# Fitting a nanobody to a CdiI immunity protein

A surface that mixes carboxylates with exposed hydrophobic side chains poses a chemical problem: a binder must cover the greasy parts without stranding charges away from water. Here that surface belongs to a CdiI immunity protein domain-containing protein from Alphaproteobacteria, and the binder is a nanobody. All structures and binding effects below are computed, not measured.

Target: MPVPDEFVTFTAFFHQDFDLLFADGEGLIEDAIGHTPIEQRKIIKDYLDDLLSGKYTEAELRLIWKSTRAEISPFRGNDGSCADFLRLIRSFFA

Starting nanobody: QVQLVESGGGLVQAGGSLRLSCTASGRTSSTILYAWFRQAPGKEREFLATVFVRRGKAYYMDSVKGRFTISRDKGKNTVYLQMDSLKPEDTAVYYCTAWLFGGDLFSYWGQGTQVTVSS

Computed backbone of the complex, before any changes:
């Protein structure tokens, strides 16, 4: 299934220099959502729910994340979890 | 680099309450937020609640909103999860986590504390 353009645009907020763009880093996820049109937030939320439905392996989630515009990754080698980071992001959606 | 130790788990009757604590130590100054996750046997890990270190703002999963409260004791590096109106479905190992969004390292995890809710 192709990655929705709305999700790809949303992931552009995860810059490698996010602390220069967001004064303390705490606002990164909130600002990404706040800059997303309300009608697109449901599309992103539904896509996150699909990614977290249990039908994707961690390896598949990593490939999807790498295919987006994100410059930072919540994983490296055997460390971290793309799924857990996506769960965290999902928690910020109403 | 950050160590997290959960406590306060145990056996509780349905409808009861339990308060989990998480003490953070080590190099905690880079931590952006703390979050609680849980994992029941045979199920995937589930996000529950988060709290920001500096601003104190909290977010909750819909399934626990209104029943669970995350909080932090400023200056003591302790995070709490107050769990009220507990259900057998809340039975799981509960994990405290610390998240930092710099470099390539993203999070630290405690070893977990068991919560068992009897019917």
């Amino acid at each position: 299934m192709p990655v929705p353009d709305e999700f790809v645009t949303f992931t552009a907020f995860f810059h490698q220099d996010f602390d220069l763009l967001f004064a303390d880093g705490e606002g990164l996820i909130e600002d990404a959502i706040g800059h997303t049109p309300i009608e697109q937030r449901k599309i992103i939320k539904d896509y996150l729910d699909d990614l977290l439905s249990g039908k994707y392996t961690e390896a598949e989630l990593r490939l999807i994340w790498k295919s987006t515009r994100a410059e930072i990754s919540p994983f490296r080698g055997n460390d971290g979890s793309c799924a857990d980071f996506l769960r965290l992001i999902r928690s910020f959606f109403a | 680099q950050v160590q997290l130790v959960e406590s306060g788990g145990g056996l509780v009757q349905a409808g009861g309450s339990l308060r989990l604590s998480c003490t953070a130590s080590g190099r905690t100054s880079s931590t952006i937020l703390y979050a609680w996750f849980r994992q029941a046997p045979g199920k995937e890990r589930e996000f529950l609640a988060t709290v920001f270190v500096r601003r104190g703002k909290a977010y909750y999963m819909d399934s626990v909103k209104g029943r669970f409260t995350i909080s932090r004791d400023k200056g003591k590096n302790t995070v709490y999860l107050q769990m009220d109106s507990l259900k057998p479905e809340d039975t799981a190992v509960y994990y405290c986590t610390a998240w930092l969004f710099g470099g390539d390292l993203f999070s630290y995890w405690g070893q977990g504390t068991q919560v068992t809710v009897s019917s």

Numbering runs sequentially along each chain, without an antibody scheme. Mutations are always in the binder, and each mutant is compared with the incumbent, the best design so far.

## CDR3, CDR2 and the target's loops

Is complex formation favoured or disfavoured by F106W? It is predicted to be strongly disfavoured. In the starting design, F106 of CDR3 has no lasting contact with the target, and with tryptophan there the binder finds no reliable placement. The larger ring may be hard to accommodate, but the contacts do not show why.

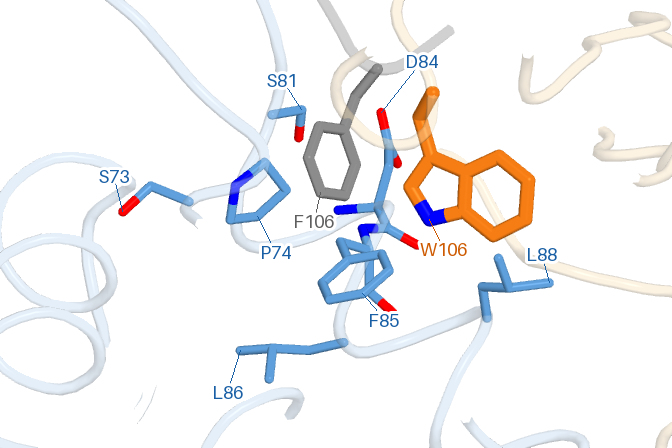
F106W, laid onto the earlier pose near target P74, D84, F85 and L88, with the old side chain gray, the new one orange and target residues blue. These views use one predicted model apiece and draw its polar contacts as dashes; the description keeps to bonds found in a majority of the models.

Does Y59W undermine what the incumbent already does well? Yes, predicted binding weakens. Y59 in CDR2 hydrogen-bonds to target E30 and lies against E30 and F92, whereas the mutant has no dependable pose. Tryptophan is aromatic too, but probably cannot put a donor where tyrosine puts its hydroxyl.

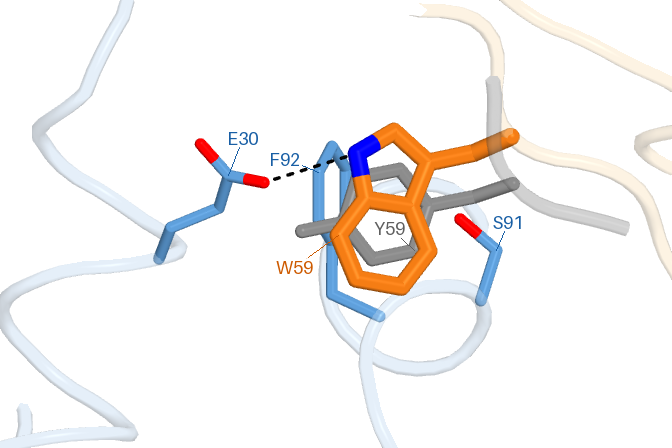
Y59W beside target E30, S91 and F92.

How do K57R, F101L, G102R and F106W together affect affinity? Predicted affinity increases, and this mutant becomes the incumbent. In CDR2, K57 pairs with target E30, while R57 spreads its charge to E26 as well. In CDR3, L101 keeps target F18 but gives up F85, R102 finds no stable partner, and W106 now rests on target R76 and G77.

Elsewhere, binder R45 and R55 gain salt bridges to target D79 and D24, while I32 and the V53 and R54 backbones lose contact with target E26. No single mutation can take the credit, but the effect of F106W evidently depends on its neighbours.

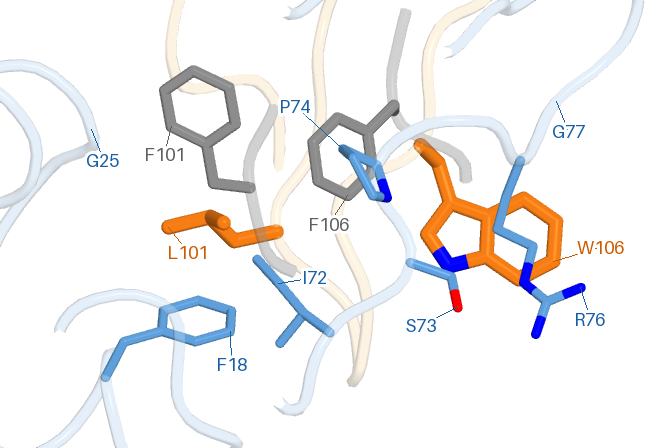
F101L and F106W with target F18, P74, R76 and G77.

What does D104S do to affinity? It lowers predicted affinity sharply. D104 in CDR3 forms a salt bridge with target R76 and a hydrogen bond to the S73 backbone. Serine is shorter and neutral, and the mutant cannot be placed with confidence, suggesting that the carboxylate helps anchor this loop.

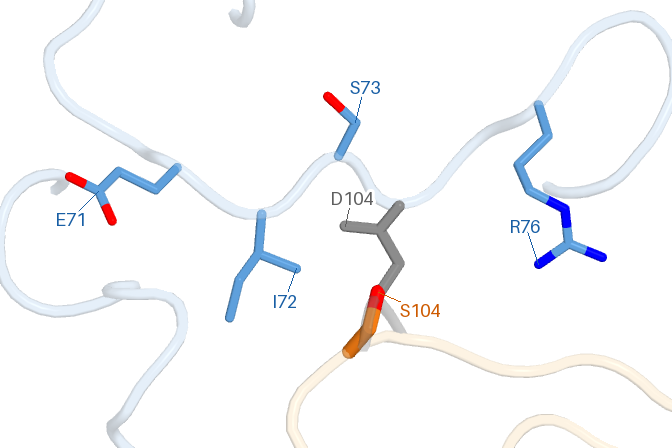
D104S near target S73 and R76.

True or false: would a mutant with R54K, R57Y, G103L and S107Q outperform the incumbent? False, it is predicted to fall far short, with no credible pose. In the incumbent, R54 lies on target A23 and D24, R57 pairs with E26 and E30, G103 grazes F18 and I72, and the S107 backbone bonds to R76 and N78. Lost charge at 57 or added bulk in CDR3 could each be responsible.

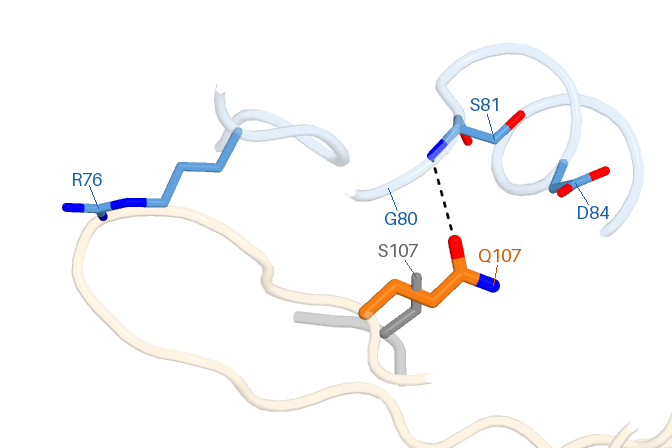
S107Q near target R76, G80, S81 and D84.

Does Y59E cost us anything? Yes, much of the predicted binding, and no clear pose remains. Glutamate removes the ring that covers target F92 and replaces the hydrogen-bond donor to E30 with a like charge, which probably repels it.

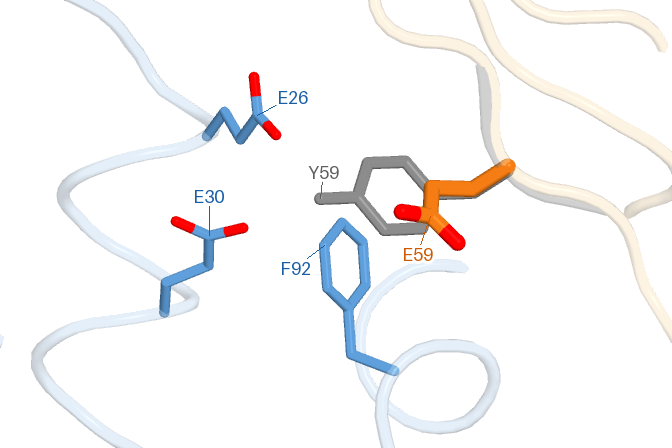
Y59E, laid onto the earlier pose, with target E26, E30 and F92.

## CDR2 and the acidic helix

Is complex formation favoured or disfavoured by F52L? It is predicted to be strongly favoured, and this mutant becomes the incumbent. F52 in CDR2 sits against target G25, E26, I29 and F92; L52 meets E26, E30 and F92, and the binder shifts. Binder I32 and V53 regain target E26 and T50 reaches L88, although the salt bridges from binder E44 to target R87 and from R45 to D79 disappear.

In the new pose, binder R102 engages target Q16 and D19, and W106 lies on D84 and L88. A smaller, still hydrophobic side chain seems to let the whole interface settle differently.

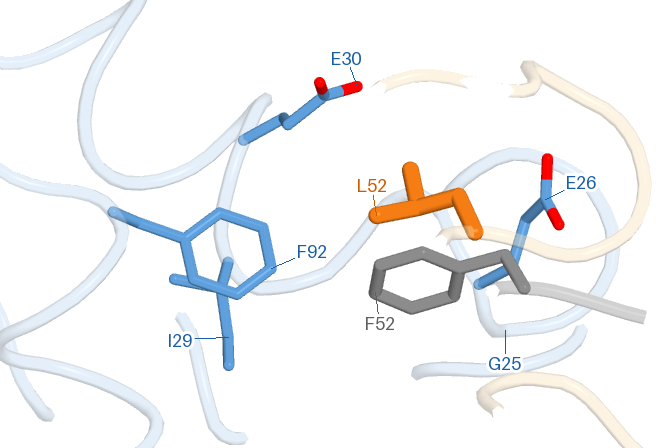
F52L among target G25, E26, I29, E30 and F92.

Does Y59S undermine the incumbent's strengths? Yes, severely, by prediction. Y59 now covers target E30, S91 and F92 while bonding to E30. Serine only brushes S91 and F92, and binder M61 also leaves S91. A new salt bridge from binder R45 to target D84 does not compensate. A hydroxyl apparently needs the ring to carry it within reach.

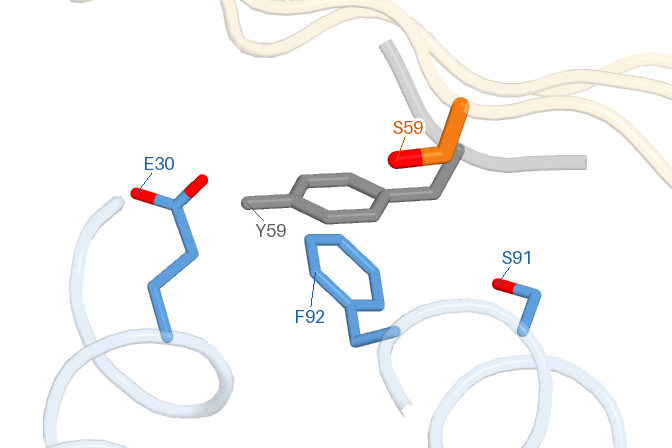
Y59S opposite target E30, S91 and F92.

How do L52F, L101F, R102G and W106F affect affinity? Predicted affinity decreases greatly, and the pose becomes uncertain. These reversions replace L52 on the acidic helix, L101 on target F18 and D19, R102 at Q16 and D19, and W106 on D84 and L88. Only K57R remains of the accepted mutations, and it is not enough to sustain the gain.

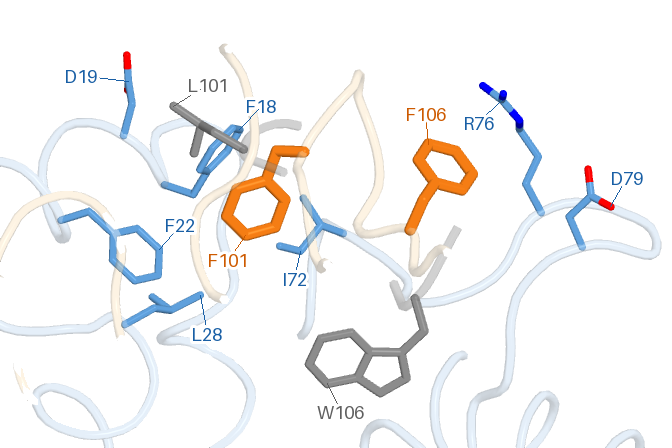
L101F and W106F with target F18, D19, R76 and D79.

What does R55T do to affinity? It lowers it steeply in the prediction. R55 in CDR2 forms salt bridges with target E30 and D31, lies along E26 and bonds to it through the backbone. Threonine merely grazes E26. Binder R54 picks up a salt bridge to E26, but binder D62 loses its bridge to target R90. The acidic helix seems to call for a long cation here.

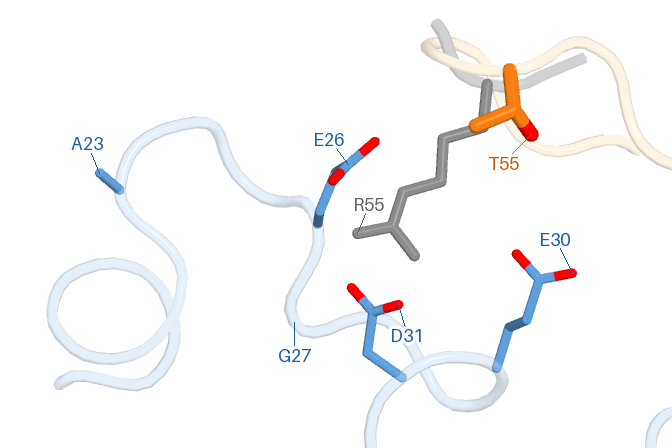
R55T facing target E26, E30 and D31.

True or false: would Y59L outperform the incumbent? False, it is expected to do far worse. Leucine keeps target F92 but loses S91 and the hydrogen bond to E30. Binder L52 and R57 lose their packing against E30, and T50 leaves F92, despite new bonds from binder R45 to target D79 and D84. Hydrophobicity alone appears insufficient at 59.

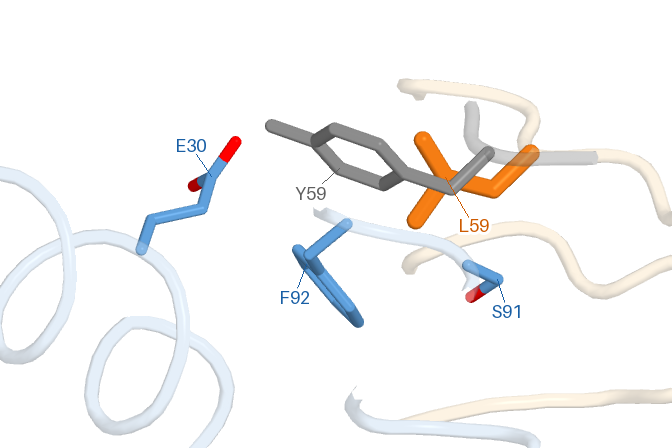
Y59L with target E30, S91 and F92.

Does R54K cost us anything? No, predicted binding holds about level, and the incumbent stays. R54 bonds to target E26 through its backbone, which lysine does equally. K54 also lies against E26 and pairs with target D24, while binder D62 loses target R90. A backbone-mediated contact plausibly explains why this conservative swap is tolerated.

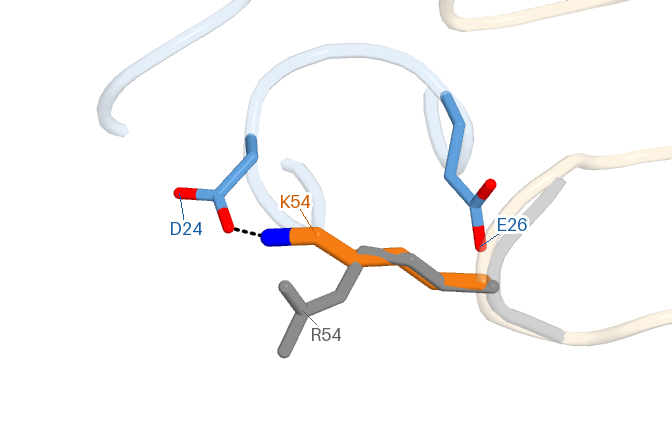
R54K beside target D24 and E26.

Is complex formation favoured or disfavoured by L52F, R57K, R102G and W106F? It is predicted to be heavily disfavoured, with no trustworthy pose. The mutations alter L52 and R57, both on target E30, and remove R102 from D19 and W106 from D84 and L88. This is the starting design plus F101L, so that mutation cannot sustain the gain alone either.

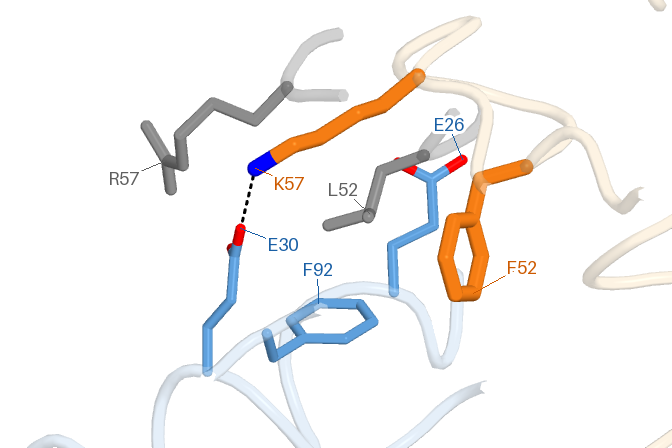
L52F and R57K with target E26, E30 and F92.

## The CDR loops across the site

Do Y59L, W99Y, L101I and R102T undermine the incumbent's interface? Yes, predicted binding falls a long way and the pose moves. L59 again loses target E30. In CDR3, Y99 keeps the tryptophan's partners, target P74, F85 and L88, but I101 trades F18 and D19 for L28, and T102 lets go of Q16 and D19. Since Y59L alone is very costly, the other mutations cannot be judged separately.

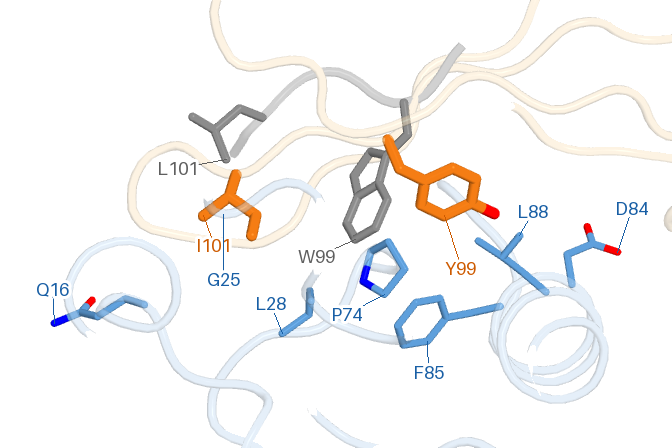
W99Y and L101I with target L28, P74, F85 and L88.

How do I32T, Y59I, L105Y and S107T affect affinity? Predicted affinity drops markedly as the binder repositions. T32 in CDR1 keeps target E26, while I59 keeps S91 and F92 but loses E30. L105 in CDR3 bonds backbone to backbone with target P74 and nestles against P74, D84 and F85; Y105 moves to Q16, L28 and I72. T107 gains a bond to the P74 backbone, where serine only skims D79. The changes at 59 and 105 are both plausible causes.

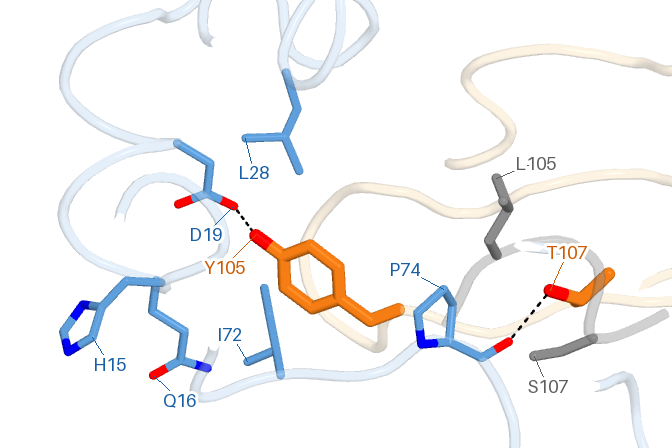
L105Y and S107T near target Q16, L28, I72 and P74, with the old binder laid onto the new pose.

What do I32Q, L52M, D104M and L105Y do to affinity? They lower predicted affinity greatly and shift the pose. Q32 adds a bond to the target G25 backbone, but M52 loses F92. D104 rests on target P74 and bonds to the G77 backbone, whereas M104 hardly reaches I72. Y105 spreads over a patch including target F14, L28 and F85, yet loses its backbone bond to P74. Broader hydrophobic contact may be a poor exchange for these directional bonds.

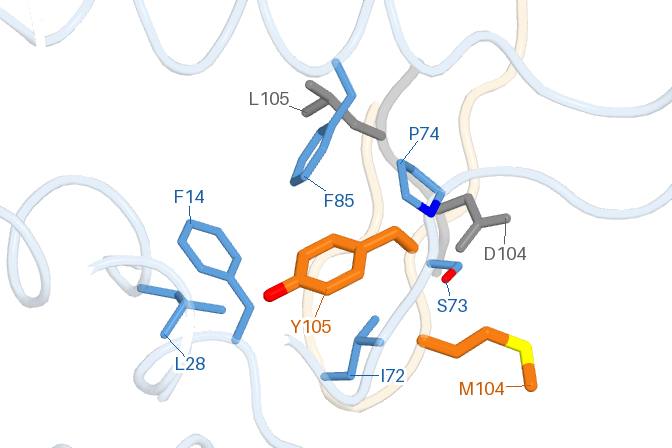
L105Y and D104M near target F14, I72, P74 and F85, with the old binder laid onto the new pose.

True or false: would I32V outperform the incumbent? False, it is predicted to underperform. Valine touches target E26 just as isoleucine does, and binder L101 even gains target G25. The contacts do not explain the loss.

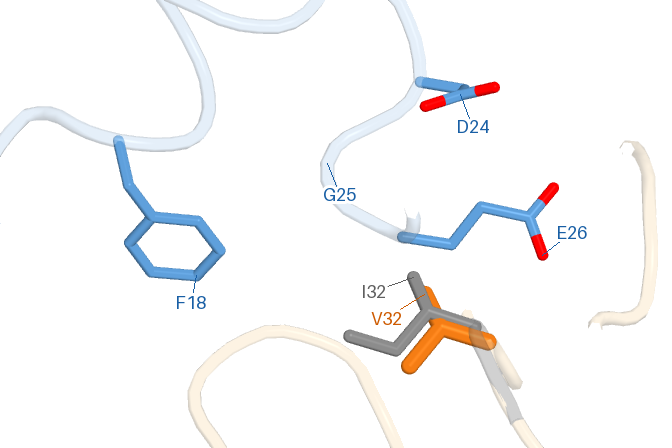
I32V near target G25 and E26.

Do L52D, R54T, R57N and S107Y cost us anything? Yes, predicted binding suffers heavily, and no convincing pose emerges. Aspartate puts a negative charge where L52 meets target E26, E30 and F92, and asparagine cannot replace the R57 salt bridge to E30. Position 54, which bonds to E26, also loses its charge, while 107, at the fringe of D79, gains bulk. Electrostatic mismatch is a likely contributor.

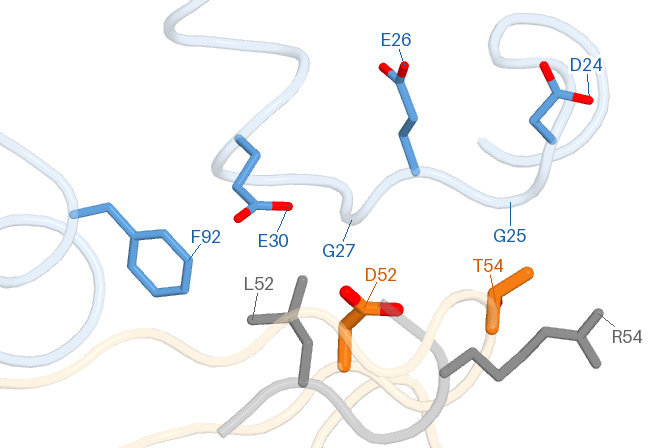
L52D and R54T with target D24, E26, E30 and F92.

## What this target wants

The best design carries F52L, K57R, F101L, G102R and F106W. It has a confidently modelled interface and is predicted to bind far better than the start.

Final nanobody: QVQLVESGGGLVQAGGSLRLSCTASGRTSSTILYAWFRQAPGKEREFLATVLVRRGRAYYMDSVKGRFTISRDKGKNTVYLQMDSLKPEDTAVYYCTAWLLRGDLWSYWGQGTQVTVSS

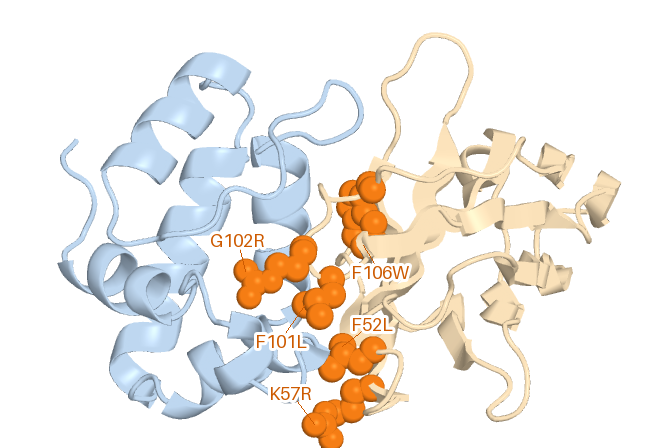
The final complex, with the target pale blue, the binder pale orange and side chains that differ from the start as orange spheres.

Against target E26, E30 and D31, the predictions favour a cationic CDR2, with arginine at 55 and, less directly tested, at 57; position 54 accepts arginine or lysine. They favour leucine over phenylalanine at 52, and isoleucine over valine at 32. At 59, tyrosine beats every replacement tried, apparently because it both bonds to target E30 and covers F92.

In CDR3, the favoured design places hydrophobic W99, L105 and W106 over target P74, F85 and L88, with L101 on F18 and R102 at D19, though none is tested alone in this pose. Aspartate is preferred at 104, beside the target's loop. The predictions argue against acids facing E30, short neutral replacements for R55 or D104, and assuming that a mutation behaves alike in every background.